Engineer: Which surface of bacterial quinolinate phosphoribosyltransferase, an enzyme of NAD synthesis, does this 78-residue minibinder cover? The sequence may be only one domain of the enzyme.
Target: MRISRLDDIEKFKVEEERLFFSAQHEEIKMGLTTDIYFIKTLEVLKYLKREDAYVKAEIFARREGIFCGLPEVLNLLKDVDCNVYSLEEGENFSAKEVVMRIEGRYVDFGIYETPILGILASSSAWATAARRCKEAAGQKPILCFGARHIHPSVAPVMERAAKVGGYNS
Starting binder: MKFAPPKRKKTTKAVKKALKEEEEDGDDDYGDWAMVVTQMNKDKASLSDDDDDDDDEDNEVARIQRAVFRLYKALARQ

In silico complex, binder last:
Amino acid sequence: MRISRLDDIEKFKVEEERLFFSAQHEEIKMGLTTDIYFIKTLEVLKYLKREDAYVKAEIFARREGIFCGLPEVLNLLKDVDCNVYSLEEGENFSAKEVVMRIEGRYVDFGIYETPILGILASSSAWATAARRCKEAAGQKPILCFGARHIHPSVAPVMERAAKVGGYNS
Amino acid sequence: MKFAPPKRKKTTKAVKKALKEEEEDGDDDYGDWAMVVTQMNKDKASLSDDDDDDDDEDNEVARIQRAVFRLYKALARQ
Repeated sequence: MRISRLDDIEKFKVEEERLFFSAQHEEIKMGLTTDIYFIKTLEVLKYLKREDAYVKAEIFARREGIFCGLPEVLNLLKDVDCNVYSLEEGENFSAKEVVMRIEGRYVDFGIYETPILGILASSSAWATAARRCKEAAGQKPILCFGARHIHPSVAPVMERAAKVGGYNS
Repeated sequence: MKFAPPKRKKTTKAVKKALKEEEEDGDDDYGDWAMVVTQMNKDKASLSDDDDDDDDEDNEVARIQRAVFRLYKALARQ
């Protein structure tokens, strides 16, 4: 169930005996990794009785790259009543080009702005770096990245993104 | 959720407007990626993918988002 109030965030904390401090899947699905700005926006819309506001959200990056992260965004939105349009993974995008559009009631997906951008930005950055390493050296992209430079809970995400960038041409 | 590949669009009016507002506000680029929200009529959502429905006076979600952002930015500077 998605969070809907600022008080819900204040109850979220890393468990004392938790082995790793990265967010669990259900915590992301609940919206616990969003920014306060989007929670407050939901609260204001609810106060104004404008939960029916239907929107399009257009996503872009300021620098060109290789699009990656789509399956995790779709998983995050799986149970949300919305329409999602996007590039295909491995596809090149230009600066300021819309790479994804989401249509639906804002209150149903607005909480996810932060994790959606995080998924796409991080996976696309890794895929882009992998593509550039492959083009420059012809070597496998994994050799161009140091796994010691990222949290271990996301290493599989980086590896997947590198394969998308290095193997989708 | 329903998923489909998009009609290829380069830079929409909404994106151009958002980038211009960043320049006018004097804000630095806070991140490489952004999401721009515009209000639309649900019945139109399935009819067209073009930009000919630009009614800025109906974009109350974007106005609320911007007001909330400016409030929290001002509080952080105190």

Analyst: It covers a mostly nonpolar face. Target strands around Y54–A61 and N83–S86 offer open backbone edges, with F60, V99, L120 and A121 among the side chains nearby. Target helices add Y37, L45, L74 and Y106, and charged residues such as E58, R62, K96 and R101 are scattered between. The binder lays strand 1 (near residues 1–4) and strand 2 (near 33–39) along those edges and packs helices 1 and 2 beside them. The structures are modelled, and every verdict on binding is likewise computed from the predicted interface, not measured.

Engineer: The starting design is the first reference. What about A14L/V15I/A34Y, with two swaps in helix 1 and one in strand 2?

Analyst: In the reference, A14 only grazes target E58, V15 packs against target F60, and A34 pairs backbone to backbone with F60 while touching its side chain. This variant is predicted to bind worse, so the reference stays. Y34 keeps the F60 pairing and adds an H-bond to target R62, and I15 still meets F60, but binder T12 loses its contact with E58. The larger side chains may disturb their neighbors, though the three swaps can't be separated.

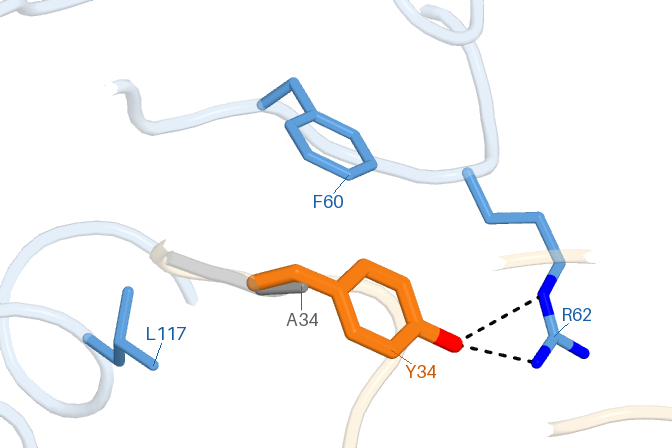
Close-up of A34Y, with the old side chain in gray, the new one in orange and target residues F60, R62 and L117 in blue. Dashes in these pictures mark polar contacts in a single prediction; some don't hold up in repeat predictions, and the text doesn't count them.

Engineer: Next is R8L/K42M/Y72F: two loop positions and one in helix 2.

Analyst: R8 has no lasting contact, K42 lies against target Y54, and Y72 packs on target I36, Y37 and K40. The variant is expected to be a much weaker binder, and the reference is unchanged. Its modelled placement is too uncertain to give reliable new contacts, so the cause stays open, as does the share of each swap.

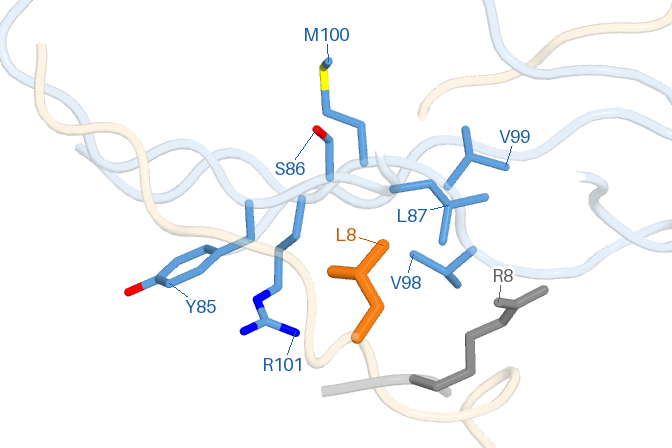
Close-up of R8L beside target residues Y85, S86, L87, V98, V99, M100 and R101.

Engineer: K2E reverses a charge in strand 1. What does K2 do there?

Analyst: Its backbone H-bonds with the backbones of target C82 and V84. Predicted binding is essentially unchanged by the swap, and the reference stays. E2 keeps both backbone links, which probably explains the tolerance: the side chain itself has no listed role.

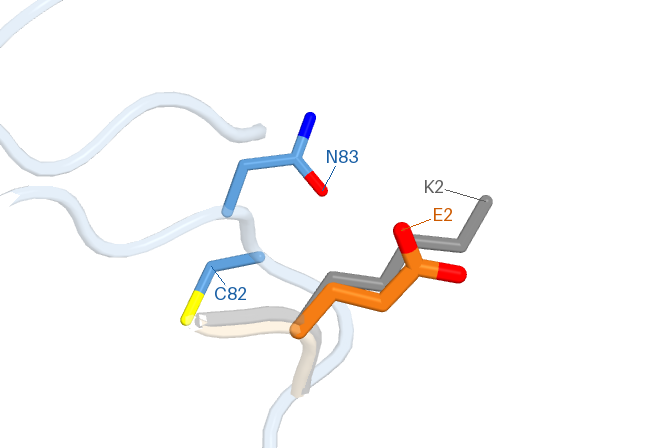
Close-up of K2E beside target residues C82 and N83.

Engineer: And Q39T, at the end of strand 2?

Analyst: Q39 sits loosely near target R50, A53, Y54 and V55. The variant is predicted to bind about as well as the reference, which is kept. T39 stays near only Y54 and V55, while binder V37 loses A57 and M40 loses E103. The shorter side chain gives up little, since Q39 made no firm contact.

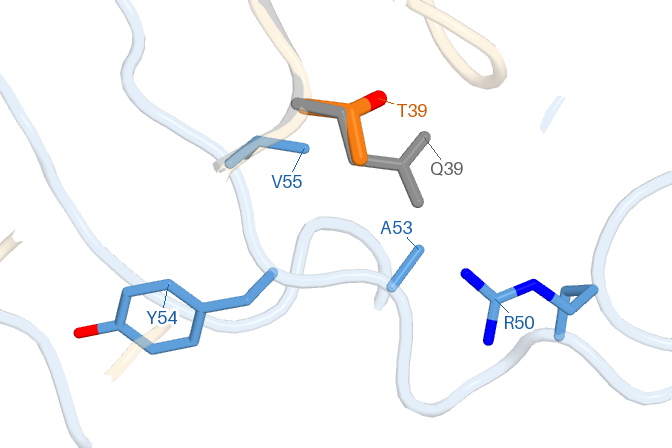
Close-up of Q39T beside target residues R50, A53, Y54 and V55.

Engineer: D49N/D51S/F69L removes two loop charges and trims a ring in helix 2. What is at stake?

Analyst: D49 forms a salt bridge with target R101, D51 sits close to the like charge of target E58, and F69 packs on target Y37. Taken together, the swaps are expected neither to help nor to hurt, so the reference holds. N49 loses the salt bridge, S51 rests lightly near target K56, and L69 still covers Y37. Losing one attraction and one repulsion may roughly cancel, but the variant can't show that directly.

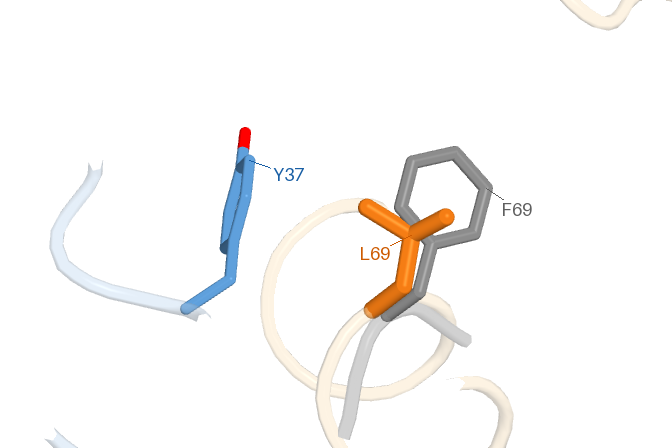
Close-up of F69L beside target residue Y37.

Engineer: What about A45D, out in the long loop?

Analyst: A45 makes only slight contact with target Y54 and E103. The variant comes out level with the reference in predicted binding and is not carried forward. D45 has no steady contact with the target, so its new charge probably has little to act on.

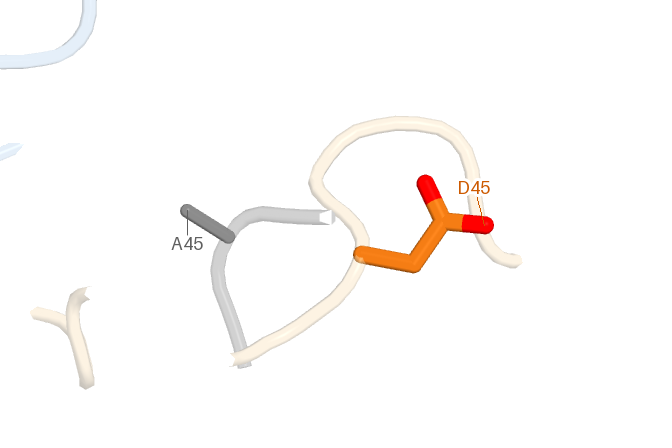
Close-up of A45D, with the old binder laid onto the new pose and no target residue close enough to be drawn.

Engineer: R8I tests position 8 by itself. Does that arginine matter?

Analyst: In the reference it still has no lasting contact. Predicted binding is about the same after the swap, and the reference stays. I8 packs on target V98 and R101, but binder A4 loses its backbone H-bond with S86. A nonpolar contact gained against an H-bond lost could explain the balance.

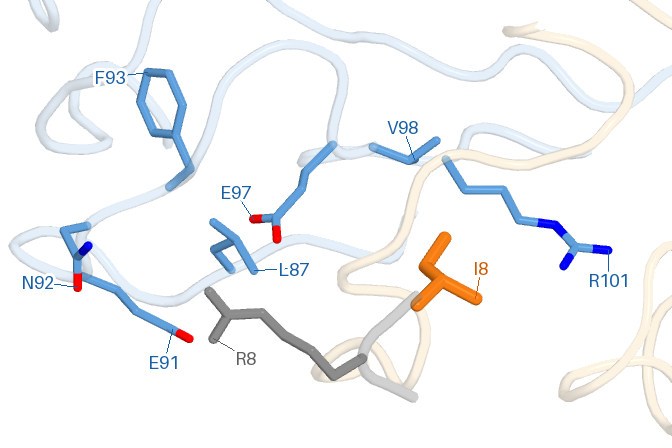
Close-up of R8I beside target residues L87, E91, N92, F93, E97, V98 and R101.

Engineer: Now W33F/A45V/F69R. W33 looks central to strand 2.

Analyst: It is: W33 packs among target I59, A61, F93, V99, L120, A121 and S124. A45 only grazes Y54 and E103, and F69 lies on Y37. This variant is a better predicted binder, so all three swaps carry into the new reference. F33 keeps every one of W33's contacts, V45 has no steady contact, and R69 only skims Y37. A smaller aromatic ring evidently still fills the nonpolar pocket, but which swap brings the gain is unknown.

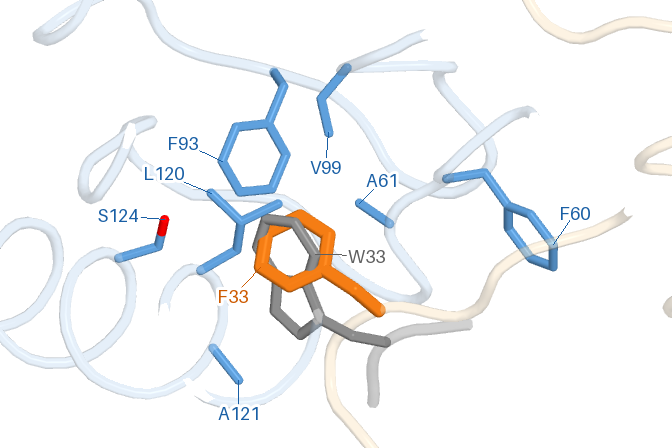
Close-up of W33F beside target residues F60, A61, F93, V99, L120, A121 and S124.

Engineer: Against that reference, try L19Y/F33Y/K42T. What do the old residues hold?

Analyst: L19, in helix 1, packs on target F60 and K96. F33 fills the pocket just described, and K42 touches Y54. Together the swaps are expected to hurt binding, so the reference is retained. Y19 trades F60 for R62. Y33 gains an H-bond to S124 but loses I59 and F93, and T42 loses Y54. Adding a polar hydroxyl to a largely nonpolar pocket may be costly, though the other two swaps could share the blame.

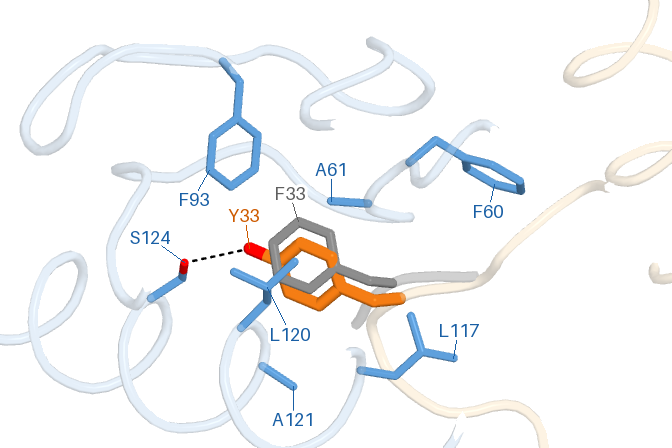
Close-up of F33Y beside target residues F60, A61, F93, L117, L120, A121 and S124.

Engineer: M1V shortens the first side chain of strand 1. What does M1 reach?

Analyst: M1 packs on target L74, L77, K78, C82 and V84, and its backbone pairs with V80. The variant is predicted to bind about equally well, leaving the reference in place. V1 loses L74 but keeps the rest, including the V80 pairing. Both side chains are nonpolar, which likely suits this patch.

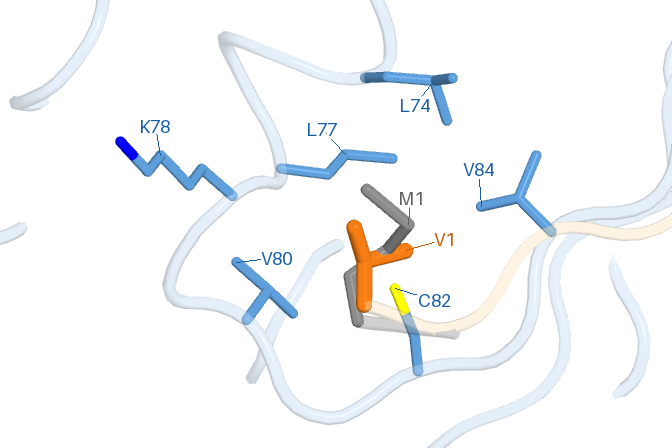
Close-up of M1V beside target residues L74, L77, K78, V80, C82 and V84.

Engineer: L19N/Y30V/V37W puts a polar residue in helix 1 and a large ring in strand 2.

Analyst: L19 covers F60 and K96, Y30 skims target R62 and R63, and V37 packs on target V55, A57 and Y106. Predicted binding is far weaker, and the reference stands. W37 actually gains F109, G110 and an H-bond to E113, while N19 keeps only F60 and V30 has no steady contact. The added contacts at W37 evidently don't make up for what is lost elsewhere, and no single swap can be blamed.

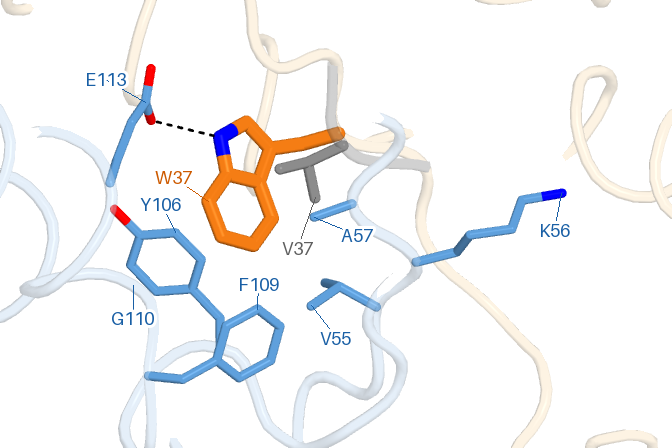
Close-up of V37W beside target residues V55, K56, A57, Y106, F109, G110 and E113.

Engineer: A34H changes position 34 alone. Does the histidine find a partner?

Analyst: The old A34 pairs with the F60 backbone and touches its side chain. The variant is expected to be a weaker binder, so A34 remains in the reference. H34 does find R62, by packing and an H-bond, and keeps the F60 pairing. Meanwhile binder F33 loses I59 and V99, and G31 loses its backbone H-bond to R62. The bulkier side chain may gain its partner at its neighbors' expense.

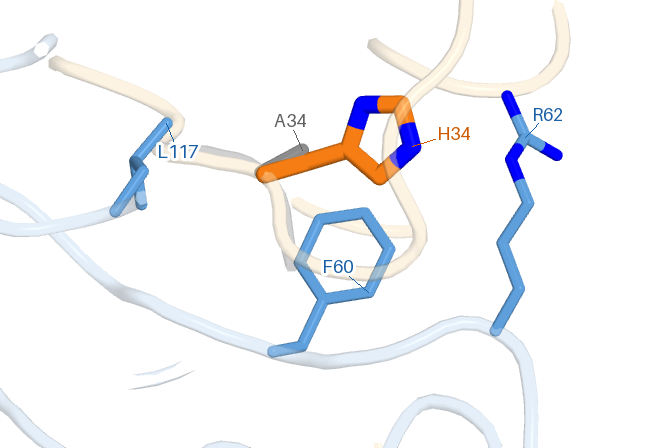
Close-up of A34H beside target residues F60, R62 and L117.

Engineer: How about M40I, just past strand 2?

Analyst: M40 pairs with the Y54 backbone and packs on Y54, V55, K56 and E103. No real change in predicted binding follows, and the reference is kept. I40 loses only E103. One nonpolar side chain replaces another, so the match is unsurprising.

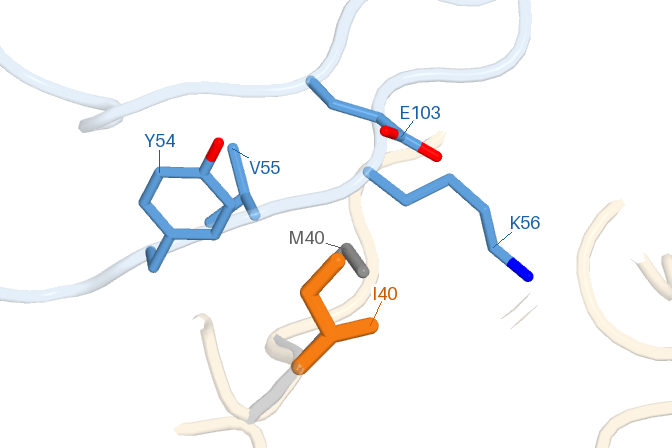
Close-up of M40I beside target residues Y54, V55, K56 and E103.

Engineer: P6L replaces the proline after strand 1. What does P6 contribute?

Analyst: P6 packs on target S86 and L87. With leucine there, predicted binding is stronger, and P6L joins the reference. L6 packs on Y85, S86, V98, V99 and R101, and its backbone H-bonds with that of S86. Nonpolar bulk beside two valines is a likely reason, and here the gain belongs to a single swap.

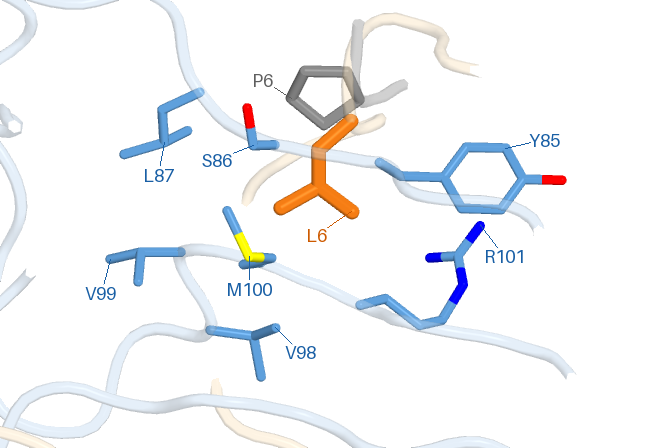
Close-up of P6L beside target residues Y85, S86, L87, V98, V99, M100 and R101.

Engineer: Back to position 34 with A34N: polar, but without a ring.

Analyst: A34 still has its F60 pairing and side-chain contact. The variant is about as good a predicted binder as the reference, which doesn't change. N34 keeps both F60 contacts and adds none. Its modest size probably lets it fit without crowding.

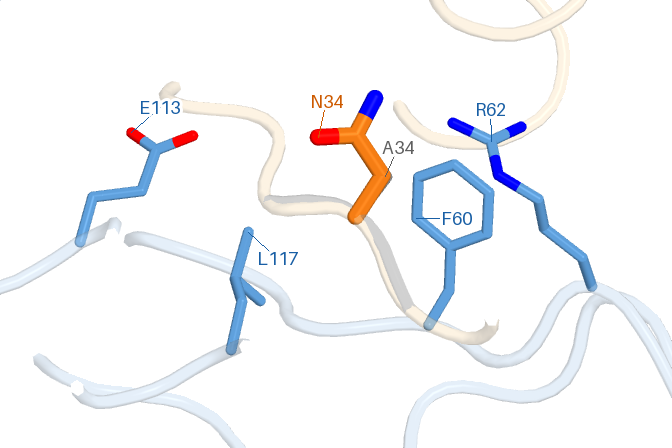
Close-up of A34N beside target residues F60, R62, E113 and L117.

Engineer: And K9L, in the loop before helix 1?

Analyst: K9 packs on target E97, an oppositely charged partner. Predicted binding is much the same after the swap, so K9 stays. L9 sits loosely near E97, V98 and R101. The contacts offer no clear reason for the tie.

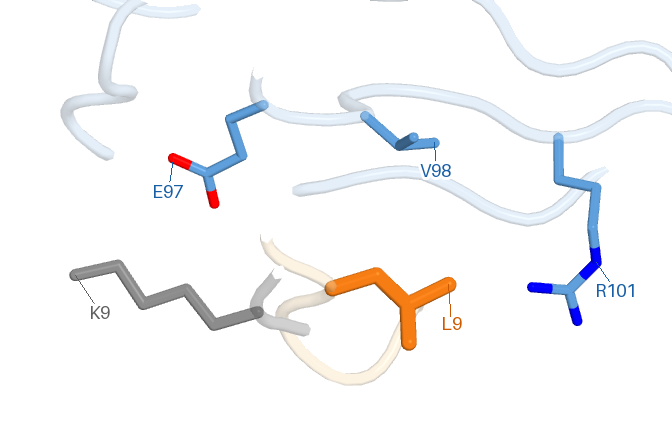
Close-up of K9L beside target residues E97, V98 and R101.

Engineer: So where does the design end up?

Analyst: The best predicted binder is the start plus P6L/W33F/A45V/F69R, and it is expected to bind better than the start.
Final binder: MKFAPLKRKKTTKAVKKALKEEEEDGDDDYGDFAMVVTQMNKDKVSLSDDDDDDDDEDNEVARIQRAVRRLYKALARQ

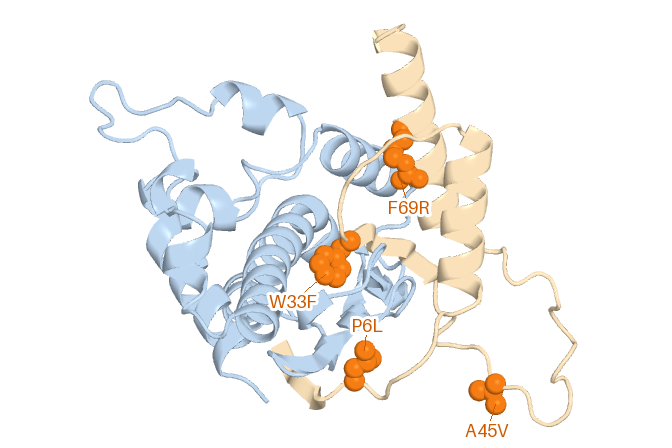
The whole final complex, with the target in pale blue, the binder in pale orange and the side chains that differ from the start as orange spheres.

Engineer: What does this target want from a binder?

Analyst: The predictions favor two strands that pair with its exposed edges: binder residues 1–4 along V80–S86, and 34–40 along Y54–F60. Where the backbone does the work, as at position 2, the side chain can vary. Positions 1 and 40 accept different nonpolar side chains.

Position 33 wants an aromatic, nonpolar side chain for the pocket around A61, V99 and L120. Phenylalanine appears in the better variant and tyrosine in a poorer one, but both came with other swaps. Position 6 favors leucine, the clearest single gain. In helix 2, V61, I64, V68 and Y72 cover the patch from Y37 to Y106, and Q65 H-bonds to Y106.

At position 34, stay small: alanine and asparagine do equally well, histidine alone is worse, and tyrosine is worse in company. Be wary of replacing L19 with a polar residue or V37 with a large ring, though neither was tested alone. Above all, don't judge a swap by its new contacts only, since several variants gain an H-bond and are still predicted to bind worse.